Student: The target is a DUF4129 domain-containing protein from Halomonas.

Target sequence: MADILSWTSLAMTGAGLFVGHILGRKQEKDNRNYHALVPIKEKLYAALDNKRDYVGWQAPTEEDIHRAIARLSKKKALKLSPLFSEYIDAQTFCLRTSEYGEPDFTVEQMSRYRQAADDLLKNL

Starting nanobody sequence: QVQLVESGGGLVQAGGSLRLSCAASGFTFEIIAMRWYRQAPGKEREWVAAIAVGVDTTYYADSVKGRFTISRDNAKNTVYLQMNSLKPEDTAVYYCNVKTLVTLTRTERYWGQGTQVTVSA

Co-folded model of the target and the binder:
């Protein structure tokens, strides 16, 4: 009886330590990914304030996204890459200006940008 | 040997439908977007629709919303454009476009040769 309880107690302890280790590593990665995306989320909320017909200075830039990618796990970065890519493409058209410095993009390009920003935010 | 092969173009009367296909092969990098563009004679190439691969979110130009549907077949790396309620102004060469992820911060774009769509009044 003592030997049986000792073996089962040791096995239960070992399983608990292994599960705890796995969950702790997952928690650390989830926290890192969360903190990497907070700046993007904050800027997307500001950008989706639909009081403007243009991309405001508060919107996430391509550089902001690259900084977030550098901090994300590879798995998370790959999952978000299609959405990041569409956001950057749509934003680039809305940042064009004429040789006189005036906005040089269409209502359709701005609509695409707002959709890409909204879709990115919803999947963060 | 990357290949994009468009098909399904042709002549159709206004109000009709066509389904375009684009089969992608030979890609070694992860495909992250598949898109359709069109170019009418004397006009610049314009974006029509896109699908973000994996998450499968779809995007449409305002001029085609409600009439066109983009979709893809995960097993075949093939993107489709179902075009309904076609109008003469939809007449153009339709191009398939694929975007790949070369690094986490660098992408490459690939174009098909195009397929003609003609919508008669």
């Amino acid at each position: 009886m003592a030997d049986i309880l000792s073996w089962t107690s040791l096995a239960m302890t070992g399983a608990g330590l292994f599960v705890g280790h796995i969950l702790g590593r997952k928690q650390e990665k989830d926290n890192r990914n969360y903190h990497a995306l907070v700046p993007i989320k904050e800027k997307l909320y500001a950008a989706l304030d639909n009081k403007r017909d243009y991309v405001g200075w508060q919107a996430p830039t391509e550089e902001d996204i690259h900084r977030a990618i550098a901090r994300l796990s590879k798995k998370k970065a790959l999952k978000l890459s299609p959405l990041f890519s569409e956001y950057i493409d749509a934003q680039t058209f809305c940042l064009r200006t004429s040789e006189y410095g005036e906005p040089d993009f269409t209502v359709e390009q701005m609509s695409r940008y707002r959709q890409a920003a909204d879709d990115l935010l919803k999947n963060l | 040997q990357v290949q994009l092969v468009e098909s399904g173009g042709g002549l159709v009367q206004a109000g009709g439908s066509l389904r375009l296909s684009c089969a992608a092969s030979g890609f070694t990098f992860e495909i992250i977007a598949m898109r359709w563009y069109r170019q009418a004679p004397g006009k610049e190439r314009e974006w029509v629709a896109a699908i973000a691969v994996g998450v499968d979110t779809t995007y449409y130009a305002d001029s085609v919303k409600g009439r066109f549907t983009i979709s893809r077949d995960n097993a075949k790396n093939t993107v489709y454009l179902q075009m309904n309620s076609l109008k003469p102004e939809d007449t153009a060469v339709y191009y398939c476009n694929v975007k790949t992820l070369v690094t986490l911060t660098r992408t490459e774009r690939y174009w098909g040769q195009g397929t003609q769509v003609t919508v008669s009044a």

Tutor: Every structure and outcome here is predicted, and none comes from a binding measurement.

Student: Numbering each chain sequentially, the first trial is A33I in the binder's CDR1, where alanine has no stable contact with the target. What happens?

Tutor: Predicted affinity rises sharply, and this design becomes the parent, the one later replacements build on. I33 rests against target S85 and E86, probably filling space that alanine leaves empty. Binder R35 also gains a salt bridge to target E86, and binder Y60 a backbone hydrogen bond to target Q115, while binder A52 loses contact with target P82.

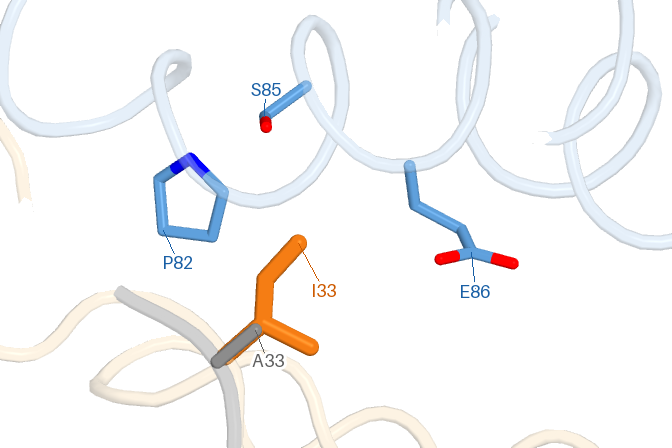
A33I is shown with the old side chain in gray, the new one in orange, and target P82, S85 and E86 in blue. Dashes in these pictures mark polar contacts in a single prediction; the text follows the consensus of the predictions, so the two can differ.

Student: In CDR2, binder T57 lies against target D119. What does T57K do?

Tutor: It underperforms the parent in silico. Lysine keeps that contact and adds a salt bridge to D119, and binder I33 picks up target P82. The charge pair may not repay the cost of desolvating and ordering a long, flexible side chain.

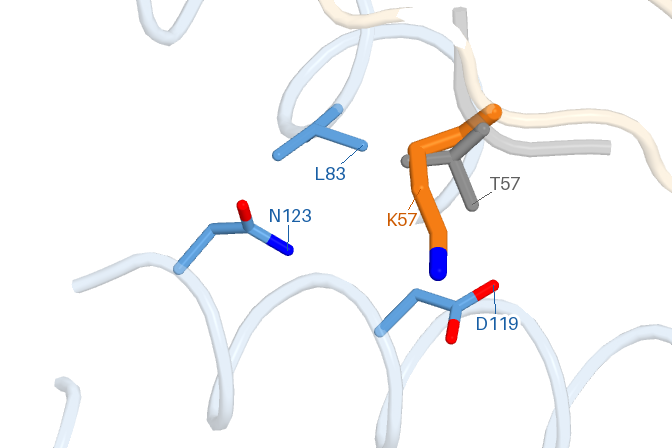
T57K is shown with target L83, D119 and N123.

Student: Binder K99, in CDR3, makes a hydrogen bond to target S85 and a salt bridge to D89. How about K99R?

Tutor: That replacement is computed to be unfavorable. Arginine keeps the bridge but loses the bond to S85, while binder I33 gains contact with target P82. A bulkier cation may be awkward here, with binder R35 and R109 also near D89.

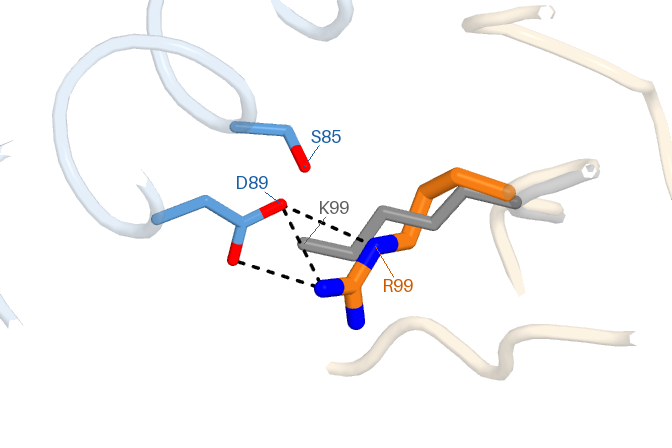
K99R appears beside target S85 and D89.

Student: Y59 in the binder's CDR2 lies across target E86, Q115 and D119, and hydrogen bonds to D119. What comes of Y59E?

Tutor: Predicted affinity falls steeply. The complex has no reliable predicted arrangement, so new contacts can't be described. A likely cause is that the replacement removes a broad aromatic surface and puts a negative charge near two target carboxylates.

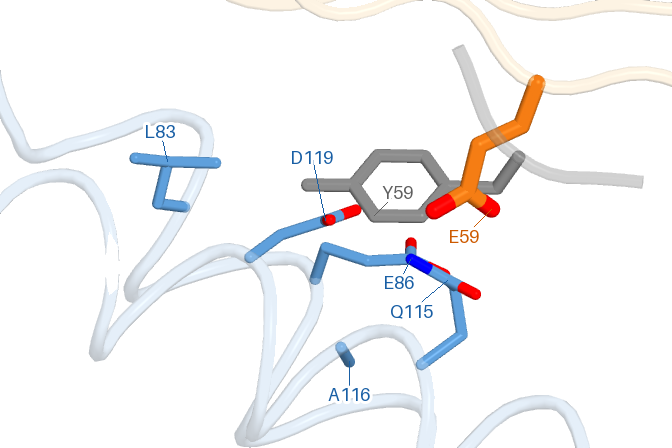
Y59E is drawn with target L83, E86, Q115, A116 and D119.

Student: Binder L104, in CDR3, nestles against target I69, A77 and L78. How does L104F fare?

Tutor: It underperforms badly in silico. The ring keeps those partners and reaches target K74, and binder I33 gains target P82, but binder T105 loses its contact with target I69. This hydrophobic patch seems to fit leucine's shape, and a larger, rigid ring may push the neighboring residue out of place.

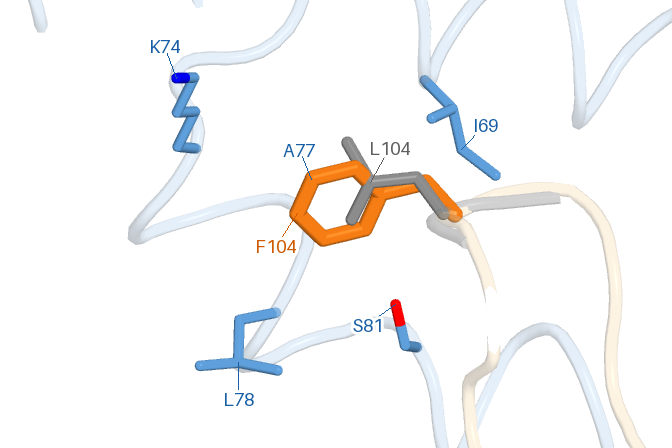
L104F is shown among target I69, K74, A77, L78 and S81.

Student: In the same loop, binder L101 sits against target S81. What about L101P?

Tutor: It is computed to be strongly unfavorable, and the binder can't be placed with confidence. Proline restricts the backbone and lacks an amide hydrogen, so it may distort CDR3 as well as remove leucine's contact.

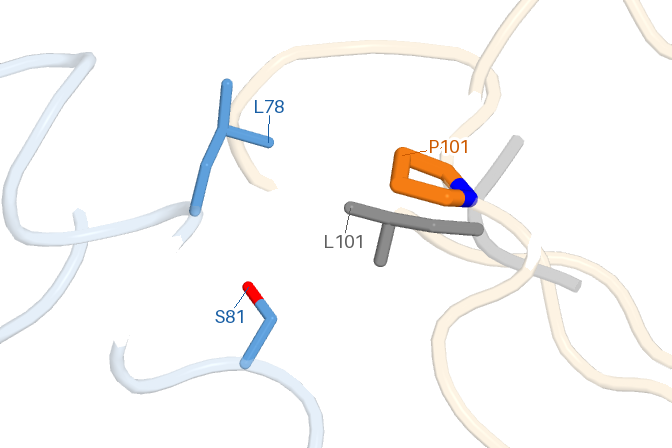
L101P appears with target L78 and S81.

Student: Back at binder T57, which leans on target D119, what is the effect of T57G?

Tutor: Predicted affinity falls. Glycine only grazes D119. Removing the side chain probably costs packing, and the extra backbone freedom may loosen this part of CDR2.

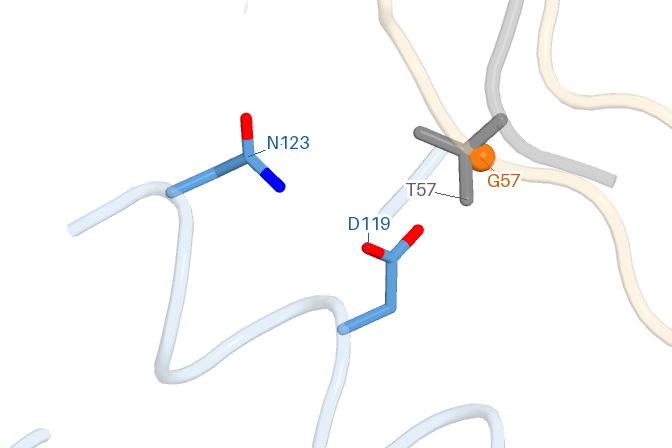
T57G is drawn with target D119 and N123.

Student: Binder E30, in CDR1, only brushes target L78. How does E30A compare with the parent?

Tutor: It underperforms in silico. Alanine makes no lasting contact with the target, but glutamate has so little to lose that the contacts don't really explain the result.

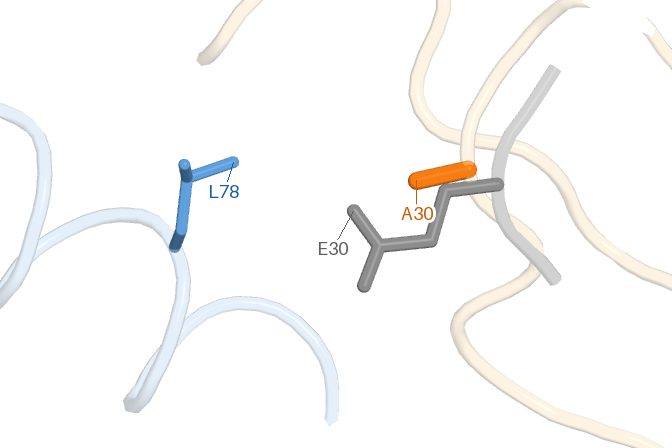
E30A is shown with target L78.

Student: T57N puts an amide where the binder's threonine meets target D119. What is the outcome?

Tutor: The replacement is computed to be unfavorable, although asparagine stays against D119 and hydrogen bonds to it. Since lysine, glycine and asparagine all trail threonine, its compact, beta-branched shape may matter more than an added polar interaction, perhaps by steadying the local backbone.

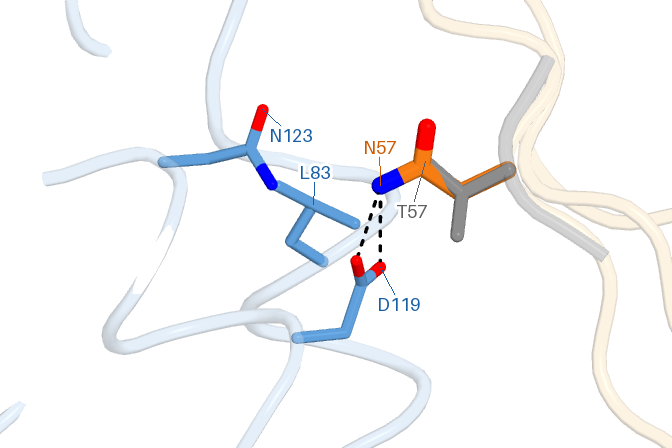
T57N appears with target L83, D119 and N123.

Student: V53 in the binder's CDR2 makes only glancing contact with target P82. What does V53S do?

Tutor: Predicted affinity falls a long way. Serine skims P82 just as valine does, and binder I33 gains contact with that proline, so the contacts offer no explanation. Valine might support the shape of the binder's own loops.

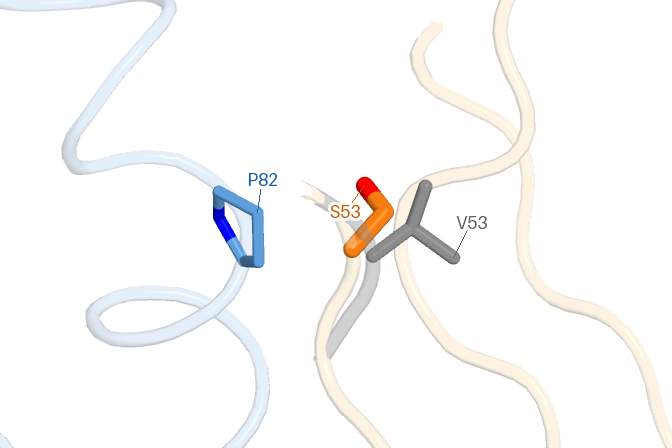
V53S is drawn beside target P82.

Student: Its neighbor, binder G54, has no consistent target contact. And G54P?

Tutor: That design underperforms in silico. Proline makes no consistent contact either, so any cause is probably indirect. Glycine allows backbone angles that proline forbids, and the CDR2 turn may need them.

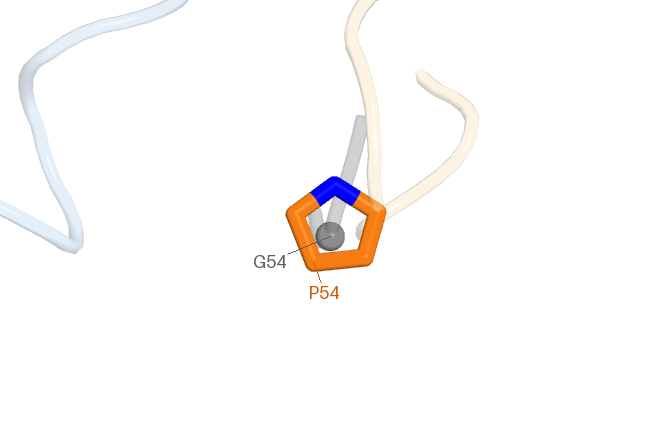
G54P is shown with no target residue near enough to draw.

Student: Binder R109, in CDR3, is just within reach of target D89. What happens with R109K?

Tutor: Predicted affinity rises, so the parent now carries A33I and R109K. Lysine also makes only marginal contact with D89, which leaves the gain unexplained by contacts. A slimmer cation may simply be easier to accommodate here.

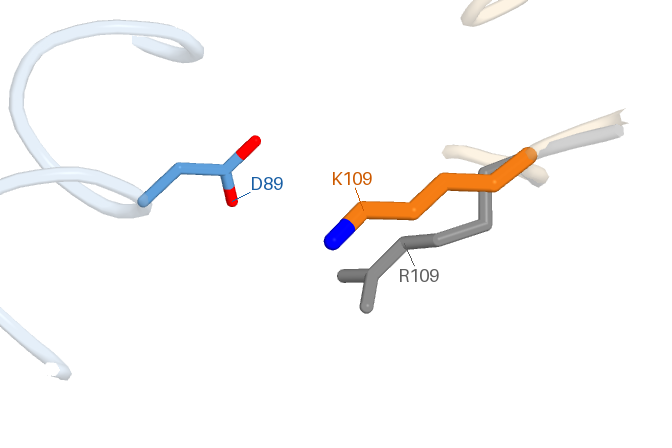
R109K appears with target D89.

Student: Binder I33 rests against target S85 and E86. How does I33S do in this parent?

Tutor: It is computed to be unfavorable, and isoleucine stays. Serine hydrogen bonds to E86, while binder A52, Y59 and K99 gain packing against target P82, A116 and S85, respectively. With both alanine and serine behind isoleucine, the position appears to reward nonpolar bulk, even beside polar target residues.

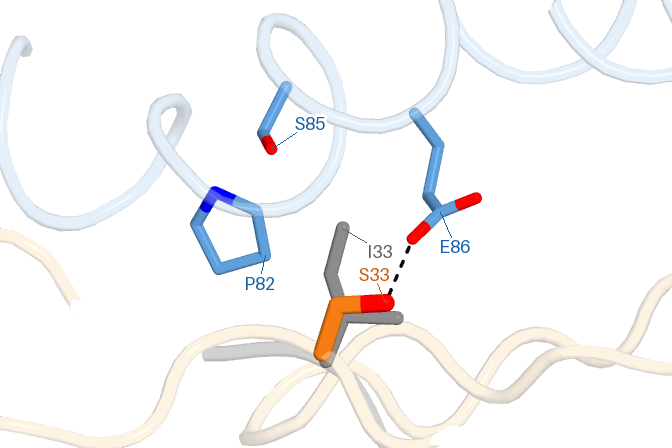
I33S is shown with target P82, S85 and E86.

Student: Binder R35, in CDR1, forms salt bridges with target E86 and D89, close to the like charge of target R112. What about R35K?

Tutor: It underperforms by a wide margin in silico. Lysine retains both bridges and the proximity to R112, so the pairings alone don't account for this. Arginine's broad guanidinium group may span the two carboxylates with better geometry than a single amino group can.

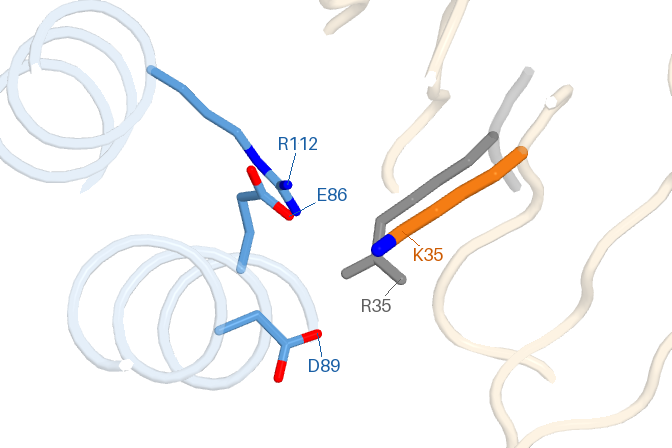
R35K is drawn with target E86, D89 and R112.

Student: K99E reverses the charge of the binder lysine that hydrogen bonds to target S85 and pairs with D89. How does it fare?

Tutor: It outperforms the parent in silico and is kept. E99 hardly reaches S85 and has no bridge to D89, but binder K109 now lies against D89 and forms that salt bridge instead. Binder T105 also gains a backbone hydrogen bond to target H66. Glutamate may relieve crowding among the binder's positive charges and let K109 settle in, which arginine at 99 would not do. K99E is only tried alongside R109K, so its effect alone is unknown.

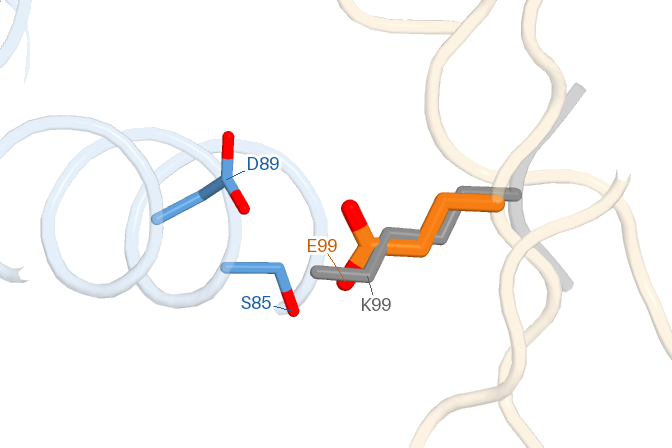
K99E appears with target S85 and D89.

Student: Which design comes out best overall?

Tutor: The one carrying A33I, K99E and R109K. It far outperforms the starting nanobody in silico, and its interface is predicted with confidence.

Final sequence: QVQLVESGGGLVQAGGSLRLSCAASGFTFEIIIMRWYRQAPGKEREWVAAIAVGVDTTYYADSVKGRFTISRDNAKNTVYLQMNSLKPEDTAVYYCNVETLVTLTRTEKYWGQGTQVTVSA

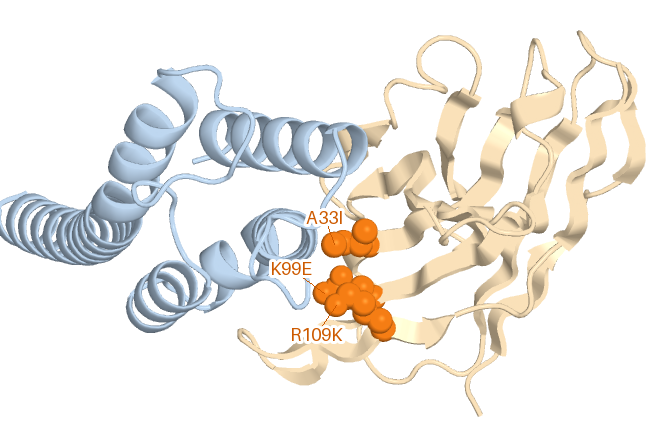
The whole final complex is shown with the target in pale blue, the binder in pale orange, and the A33I, K99E and R109K side chains as orange spheres.

Student: So what does this target want from a binder?

Tutor: The predictions favor well-fitted packing on a helical surface, with positive charge placed precisely at target E86 and D89. On the binder, that means isoleucine at 33 against E86, arginine at 35 bridging both acids, and lysine at 109 pairing with D89, accompanied by glutamate at 99.

Around target Q115 and D119, they favor the ring and hydroxyl of binder Y59, with compact T57 alongside. In CDR3, they favor leucine at 101 against target S81 and at 104 against target I69, A77 and L78. Binder I32, W47, V55 and T105 also contribute modelled contacts, though no trial varies them.

The predictions argue against an acid at binder position 59, phenylalanine at 104, lysine at 35, arginine at 99, a small residue at 33, and proline at 54 or 101. They also favor keeping binder E30 and V53, despite their faint contact with the target. An extra salt bridge or hydrogen bond is no guarantee of higher predicted affinity here, especially when it costs a side chain whose shape already fits.